Engineer: The surface in question is a stretch of helices and loops on a tetratricopeptide repeat protein from Streptococcus iniae, and the binder covering it is a nanobody, numbered sequentially along its chain.

The target sequence, possibly one domain of the protein, is MTDKIDAAWNLFFQGKNDEAEALIADSFQFEKCQDFSFLNLMTYLYLGREDFDSALQVMKRYLELAAQQSDLEQQHIGLHQTAMVYRDMGEFAKALGFIQKEKEIIESYFSDDALKKSVNNYEQGYLRLKLGDSESAFPFMVQSLEQALKTEDLIAQACSYRGLGELYLAQKNKGQAKNHFLKALSLFEASGDSLGENDIHGFLKQC

The starting nanobody is QVQLQESGGGLVQPGGSLRLSCAASGTRSLSYKVGWYRQAPGKERELVASILGPFFRYYAESVEGRFTISRDNVKNTLYLQMNSLKPEDTAMYYCRDHDTGSWGQGTQVTVSS

The predicted pose of the binder on its target:
């Protein structure tokens, strides 16, 4: 089983999702699975098919396993991943609920980890923006940037600047939106994140 | 295209440690979807460890608990910390950017008594 899981991950990283699924098809009994790597792979494969219900069932098992093992690192990761499934579904209120639960773990047990804090605050700001509350989103996105700036992670910094740009755009402040998008673009270019660069080019067209 | 250069390989005794580096150059940095592979003589190239996004790290079962993948975004460098090395870890090690499909030239790791 483990060597099939490793081979399936390799196929997934090559973009060969159908082959990865075929390789592990007889192992889709995730309800008692003890392997976080398998559960993560299944989640990504279900997300690729837009099978959100199955992805959520896998993530429910992921969270059960993390709790059974008292594994705080896996607990916050599982909450974050569950939120991302709900975000992909457009269920932003549910996603925010899981991000808030993740924050409790990060603040209680990982309070020195600026990157974890930055990513969590980014999602809190982004989800509030998607819920139509851009005013409440600003403090979270500012905190995301402040935490990212304590790191040397240029992609995290770029994401926070992009988030601020989106907030200013939602408030129809095209000047400030453009300024923040250009900062994000410079950082995505410097870090080579082509997906981030493409996002910014799309946003700049709205400015 | 990203250009990749591995370094840090060498000859080490069983139980020893090595730190491999993969420096990215050219006009682009490494993506958030990057990994290390290895190829032992007569074997196919196999995935050893990978990063996917800010939190997720994958490790092959044979190296879990012994190897640690990490990234330094300022230096645009991917690392593989290899501890408790075994003769079975002897291989040519390659880094790969999964978004571009780019490979490095490889660095040899030899674990011998």
């Amino acid at each position: 089983m483990t060597d099939k899981i490793d081979a399936a991950w390799n196929l997934f990283f090559q973009g060969k999702n159908d082959e990865a699924e075929a390789l592990i098809a007889d192992s889709f009994q995730f309800e008692k699975c003890q392997d976080f790597s398998f559960l993560n792979l299944m989640t990504y494969l279900y997300l690729g098919r837009e099978d959100f219900d199955s992805a959520l069932q896998v993530m429910k098992r992921y969270l059960e396993l993390a709790a059974q093992q008292s594994d705080l690192e896996q607990q916050h990761i599982g909450l974050h991943q569950t939120a991302m499934v709900y975000r992909d579904m457009g269920e932003f209120a549910k996603a925010l609920g899981f991000i808030q639960k993740e924050k409790e773990i990060i603040e209680s047990y990982f309070s020195d980890d600026a990157l974890k804090k930055s990513v969590n605050n980014y999602e809190q700001g982004y989800l509030r923006l998607k819920l139509g509350d851009s005013e409440s989103a600003f403090p979270f996105m500012v905190q995301s940037l402040e935490q990212a700036l304590k790191t040397e992670d240029l992609i995290a910094q770029a994401c926070s600047y992009r988030g601020l740009g989106e907030l200013y755009l939602a408030q129809k402040n095209k000047g400030q939106a453009k300024n923040h998008f250009l900062k994000a673009l410079s950082l995505f270019e410097a870090s080579g994140d082509s997906l981030g660069e493409n996002d910014i080019h799309g946003f700049l067209k709205q400015c | 295209q990203v250009q990749l250069q591995e370094s840090g390989g060498g000859l080490v005794q069983p139980g020893g440690s090595l730190r491999l580096s993969c420096a990215a150059s050219g006009t682009r940095s490494l993506s958030y979807k990057v990994g290390w592979y290895r190829q032992a003589p007569g074997k196919e190239r196999e995935l050893v460890a990978s990063i996917l996004g800010p939190f997720f790290r994958y490790y092959a079962e044979s190296v879990e608990g012994r190897f640690t993948i990490s990234r330094d975004n300022v230096k645009n460098t991917l690392y593989l910390q290899m501890n408790s090395l075994k003769p079975e870890d002897t291989a040519m090690y390659y880094c790969r950017d999964h978004d571009t499909g780019s490979w490095g030239q490889g660095t040899q790791v030899t674990v011998s008594s």

Analyst: Every structure and binding effect here is a model prediction, not an experimental finding. CDR2 lies across the target's W9, F12, F13 and Y44 and reaches V119, while CDR1 meets the regions around its D153 and G192. Each trial is compared with the baseline, the best design so far.

Engineer: Start with R28T in CDR1, where the arginine hydrogen-bonds to the backbone of target G192. Is the predicted tag better, worse or tie?

Analyst: Tie, so the baseline stays. Threonine only grazes G192, which suggests the hydrogen bond contributes little.

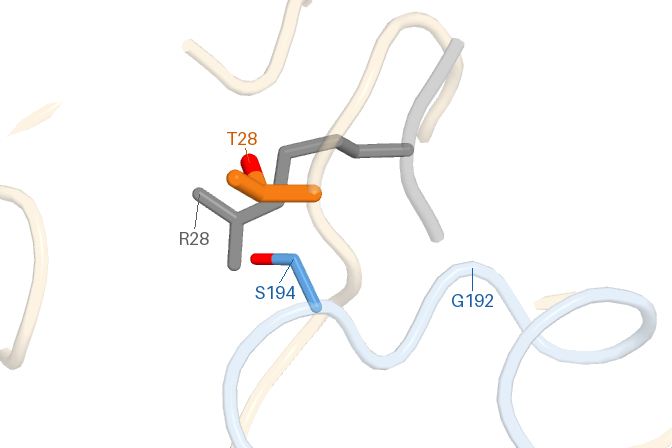
R28T beside target G192 and S194, with the old side chain gray, the new one orange and target residues blue. Dashes in these pictures mark polar contacts in a single prediction; only those that persist from model to model count as bonds in the text.

Engineer: Neighboring S29 hydrogen-bonds to the target's A190 backbone and rests on S191. Would predicted binding be better or worse after S29Y?

Analyst: Neither, it should be similar, and serine stays. Tyrosine touches target L154, A190 and S191 and bonds to A190 backbone to backbone. The ring apparently fits without adding much.

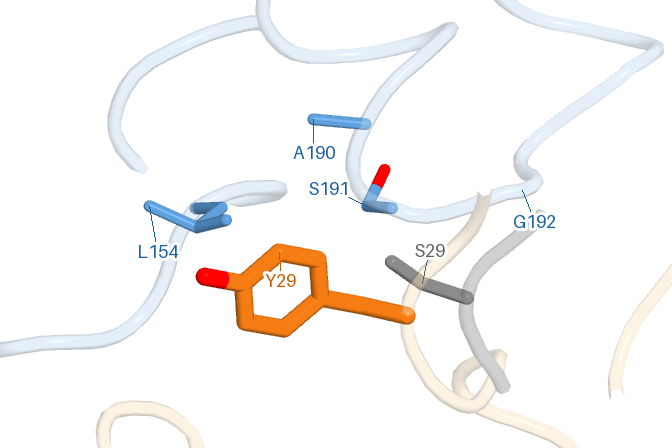
S29Y with target L154, A190, S191 and G192.

Engineer: Y58 in CDR2 hydrogen-bonds to target D6 and lies against D6 and W9. Where does Y58R stand in predicted binding?

Analyst: Behind the baseline, with no reliable pose. Arginine could in principle pair with D6, but probably cannot replace the aromatic ring against W9.

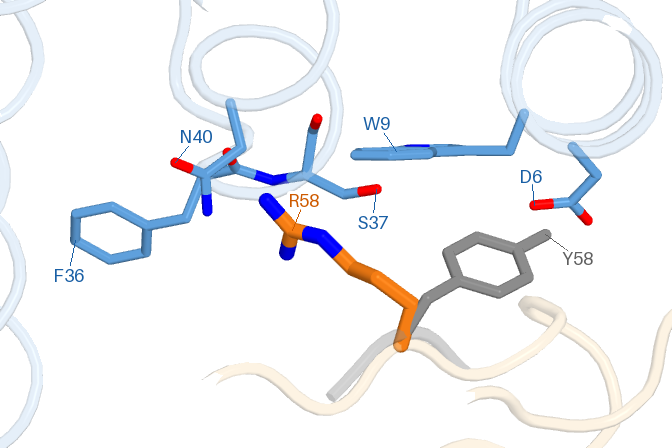
Y58R laid onto the earlier design's pose, with target D6, W9, S37 and N40.

Engineer: Take Y32D with L52Q. Y32 hydrogen-bonds to target D153 and touches I155; L52 sits among the target's F12, F13 and Y44. How is the prediction tagged?

Analyst: Worse, and the model cannot place the binder confidently. Aspartate might repel D153, and polar glutamine may suit the aromatic cluster poorly, but this trial cannot separate the two.

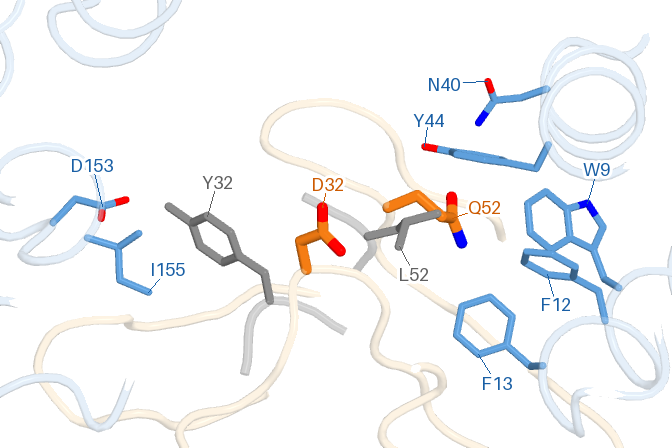
L52Q and Y32D with target F12, F13, Y44, D153 and I155.

Engineer: Now P54W with D99V. P54 in CDR2 touches target V119, and D99 in CDR3 has no steady partner. Better or worse in the model?

Analyst: Better, and both enter the baseline. W54 spreads over target L115, V119, D153, I155 and A156, while binder Y32 leaves D153 and I155. V99 makes no lasting contact. Covering that largely hydrophobic patch is a plausible reason, though neither substitution is tried alone.

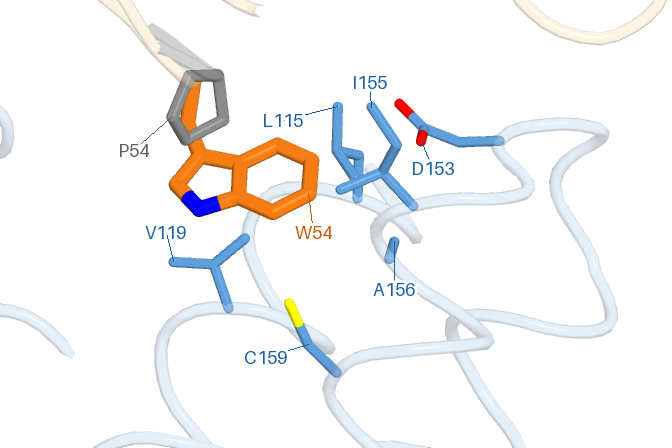
P54W with target L115, V119, D153, I155, A156 and C159.

Engineer: S50 in CDR2 rests against target F13. Where is S50G predicted to stand?

Analyst: Level with the baseline, which is unchanged. Glycine hardly reaches F13, but binder K33 and H98 gain hydrogen bonds to the backbones of target F12 and F13 respectively, perhaps compensating.

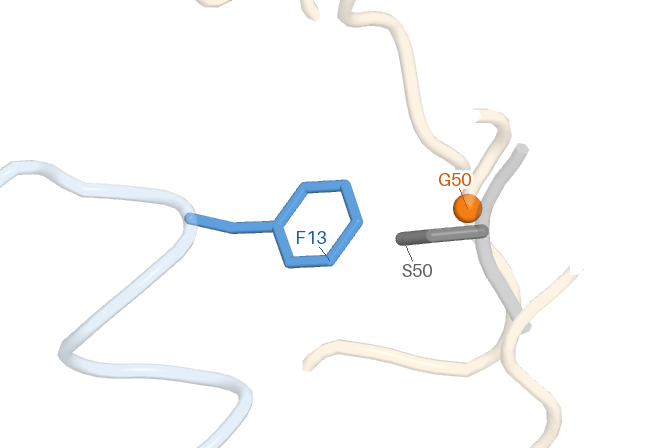
S50G beside target F13.

Engineer: Combine S50G with Y32H. S50 still meets target F13, and Y32 now lies against target L195. Which tag does the model give?

Analyst: Better, and both are kept. H32 has no steady contact, G50 skims F13, and binder K33 gains packing on F13. Since S50G alone ties, Y32H seems to matter, alone or in combination. The contacts do not show why.

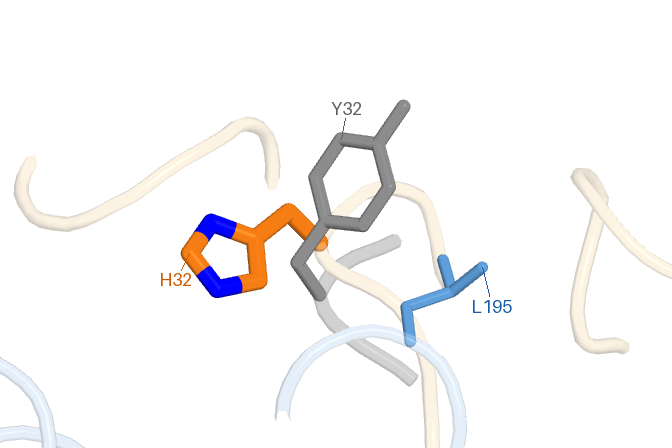
Y32H with target L195.

Engineer: Next is I51T with Y58S. I51 just brushes target F13, while Y58 holds target D6 and W9. Is binding expected to be better or worse?

Analyst: Far worse, apparently, with no dependable pose. Losing the tyrosine ring is a suspect, given Y58R, but I51T could also contribute.

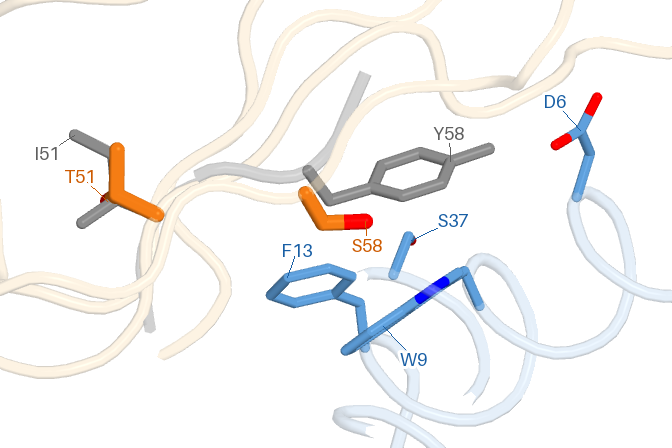
Y58S and I51T with target D6, W9, F13 and S37.

Engineer: K33 in CDR1 hydrogen-bonds to the target's F12 backbone and leans on F13. Where does the model put K33M?

Analyst: Behind the baseline. Methionine touches both phenylalanines, but the hydrogen bond goes, and binder L52 loses contact with F12. Lysine probably suits this spot by offering both a hydrocarbon stem and a hydrogen-bonding tip.

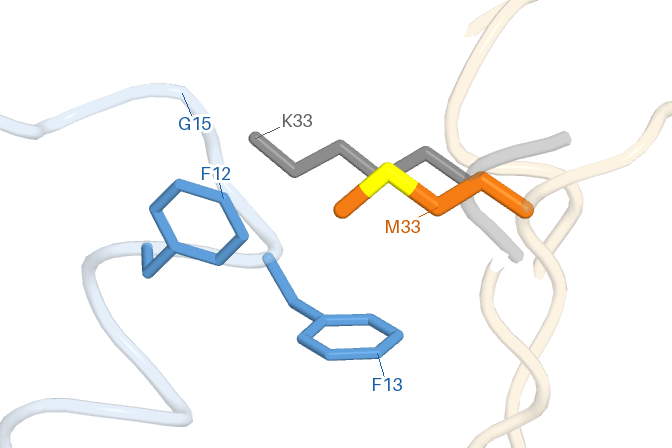
K33M with target F12, F13 and G15.

Engineer: Consider Y58S alone, replacing the tyrosine that meets target D6 and W9. What is the predicted tag?

Analyst: Worse, by a large margin, and no pose is trustworthy. This substitution is damaging without I51T. Serine keeps a hydroxyl but lacks the reach and the ring; with Y58R, that suggests tyrosine's packing and hydrogen bond work together.

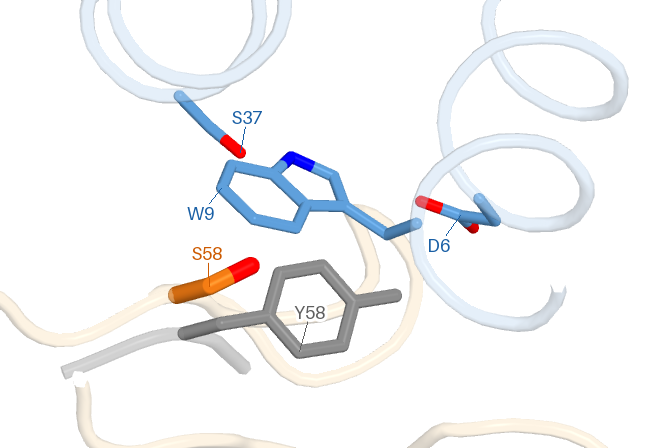
Y58S with target D6, W9 and S37.

Engineer: H98 in CDR3 sits against target F13. Would H98N bind better or worse in the prediction?

Analyst: Better, so it joins the baseline. Asparagine also sits against F13. Its smaller size may fit more easily, but the contacts leave the gain unexplained.

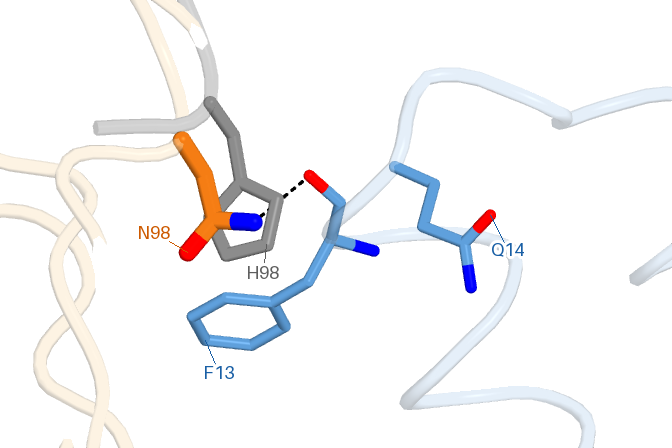
H98N with target F13 and Q14.

Engineer: On this baseline, K33 touches target F12 and F13 and bonds to the F12 backbone. Where is K33M expected to stand here?

Analyst: Behind again. Methionine keeps the packing on both residues but cannot donate the hydrogen bond, strengthening the inference that lysine's tip matters.

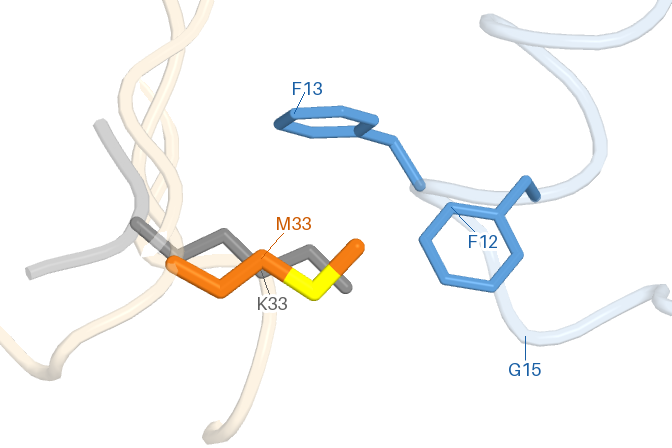
K33M beside target F12, F13 and G15.

Engineer: S31 in CDR1 has no steady target contact. How does the model tag S31K?

Analyst: Better, and it is carried forward. Lysine has no steady partner either, but contacts shift elsewhere. Binder S29 moves from target G192 to L195, the binder's R45 backbone bonds to target N10, and N98 leaves target F13. Binder D72 is no longer close to target E152, though another like-charge pair appears, binder E61 and target D6. Positive charge may suit this acidic target, but any benefit looks indirect.

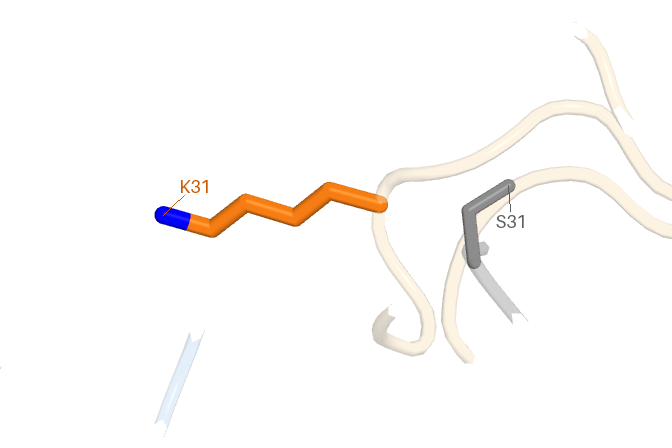
S31K with the old binder laid onto the new pose and no target residue close enough to draw.

Engineer: Try R28T with V34A in CDR1. R28 now only skims target G192 and D193, and V34 skims target F13. Is predicted binding better or worse?

Analyst: Worse, apparently. T28 makes backbone hydrogen bonds with G192 and D193, and A34 remains marginal at F13. Binder S29 loses target L195, and R45 loses target N10. The earlier R28T tie casts suspicion on V34A, although that was another baseline.

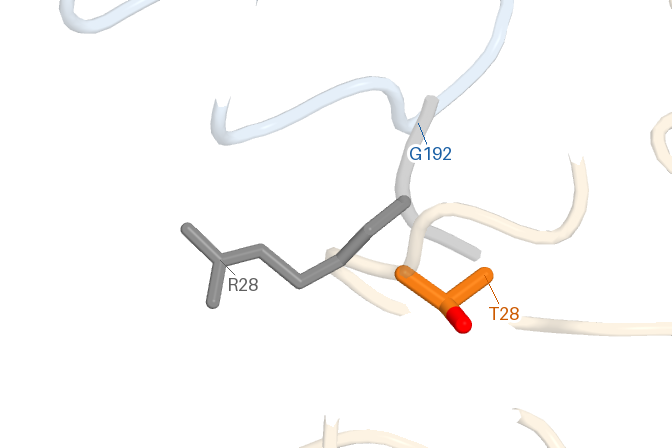
R28T near target G192, with the old binder laid onto the new pose.

Engineer: Pair V34A with L30F. V34 brushes target F13, and L30 rests on target I155. Where does this variant stand in the model?

Analyst: Behind the baseline. F30 finds no steady contact, binder K31 takes up I155, and A34 still hardly meets F13. The same L195 and N10 contacts disappear. The share due to L30F is unknown.

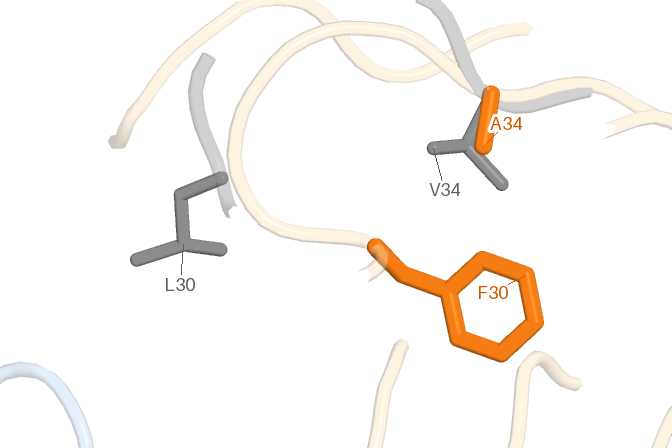
L30F and V34A with the old binder laid onto the new pose and no target residue close enough to draw.

Engineer: F55 in CDR2 nestles against target H76, I77, K116 and V119. What is the computed tag for F55Y?

Analyst: Tie, so phenylalanine stays. Tyrosine keeps H76, I77 and V119 and trades K116 for H80. Either aromatic ring seems to serve, with no evident benefit from the hydroxyl.

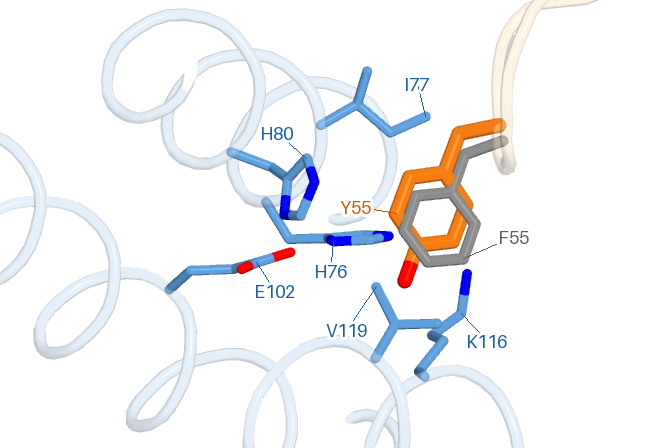
F55Y with target H76, I77, H80, E102, K116 and V119.

Engineer: Take V34A alone, where valine only grazes target F13. Would the model expect better or worse binding?

Analyst: Worse, even though binder K31 gains a salt bridge to target D193. Alanine also grazes F13, and the L195 and N10 contacts vanish again. Valine may support the nanobody's own structure, and its loss could account for both paired results.

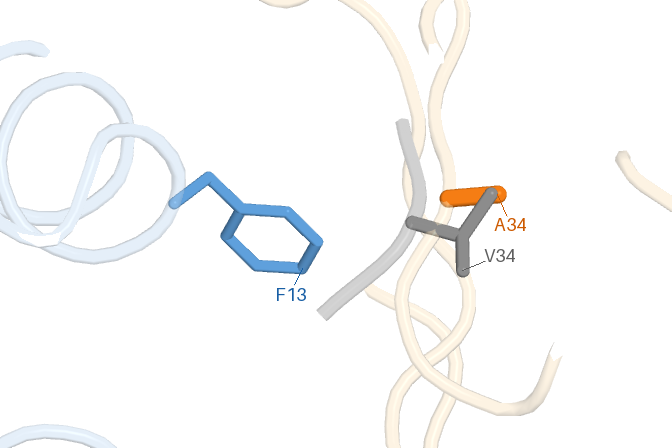
V34A beside target F13.

Engineer: Now S29T with G35R. S29 touches target L195, and G35 scarcely reaches target F13. Where does the prediction place it?

Analyst: Far behind the baseline. T29 bonds to the target's G192 backbone, R35 presses on F13, and binder Y37 bonds to target N10 while R45 lets go of it. Arginine may crowd the space beside F13, but neither substitution is isolated. New contacts evidently need not improve the prediction.

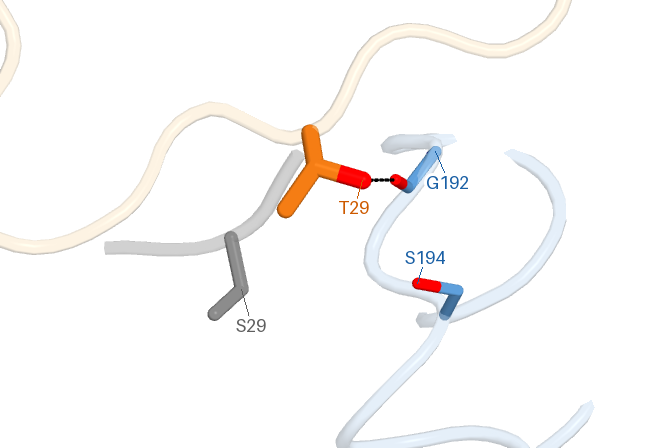
S29T near target G192 and S194, with the old binder laid onto the new pose.

Engineer: Which design comes out best overall?

Analyst: The one carrying S31K, Y32H, S50G, P54W, H98N and D99V. It is predicted to bind far better than the start, with moderate confidence in the interface.

Its sequence is QVQLQESGGGLVQPGGSLRLSCAASGTRSLKHKVGWYRQAPGKERELVAGILGWFFRYYAESVEGRFTISRDNVKNTLYLQMNSLKPEDTAMYYCRDNVTGSWGQGTQVTVSS

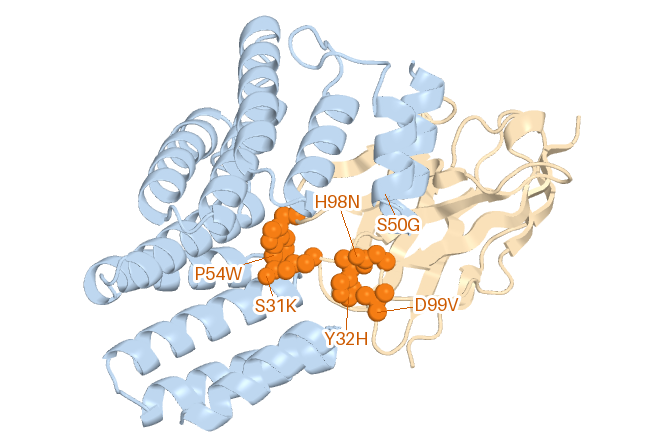
The whole final complex, with the target pale blue, the binder pale orange and side chains that differ from the start as orange spheres.

Engineer: What does this target want from a binder?

Analyst: The predictions favor a hydrophobic, aromatic CDR2. Binder Y58 has the clearest support, meeting target W9 and hydrogen-bonding to D6. Binder L47, L52 and F56 cover the target's aromatic cluster around W9 and F13, position 55 accepts phenylalanine or tyrosine near target H76 and V119, and W54 covers the target's L115 and I155 patch, though it arrives together with V99.

Beside target F12 and F13, they favor lysine at binder position 33, valine at 34 and asparagine at 98. Lysine at 31 and histidine at 32 paired with glycine at 50 also help, for less clear reasons. They disfavor arginine or serine at 58, methionine at 33 and alanine at 34, along with the pairs Y32D with L52Q and S29T with G35R.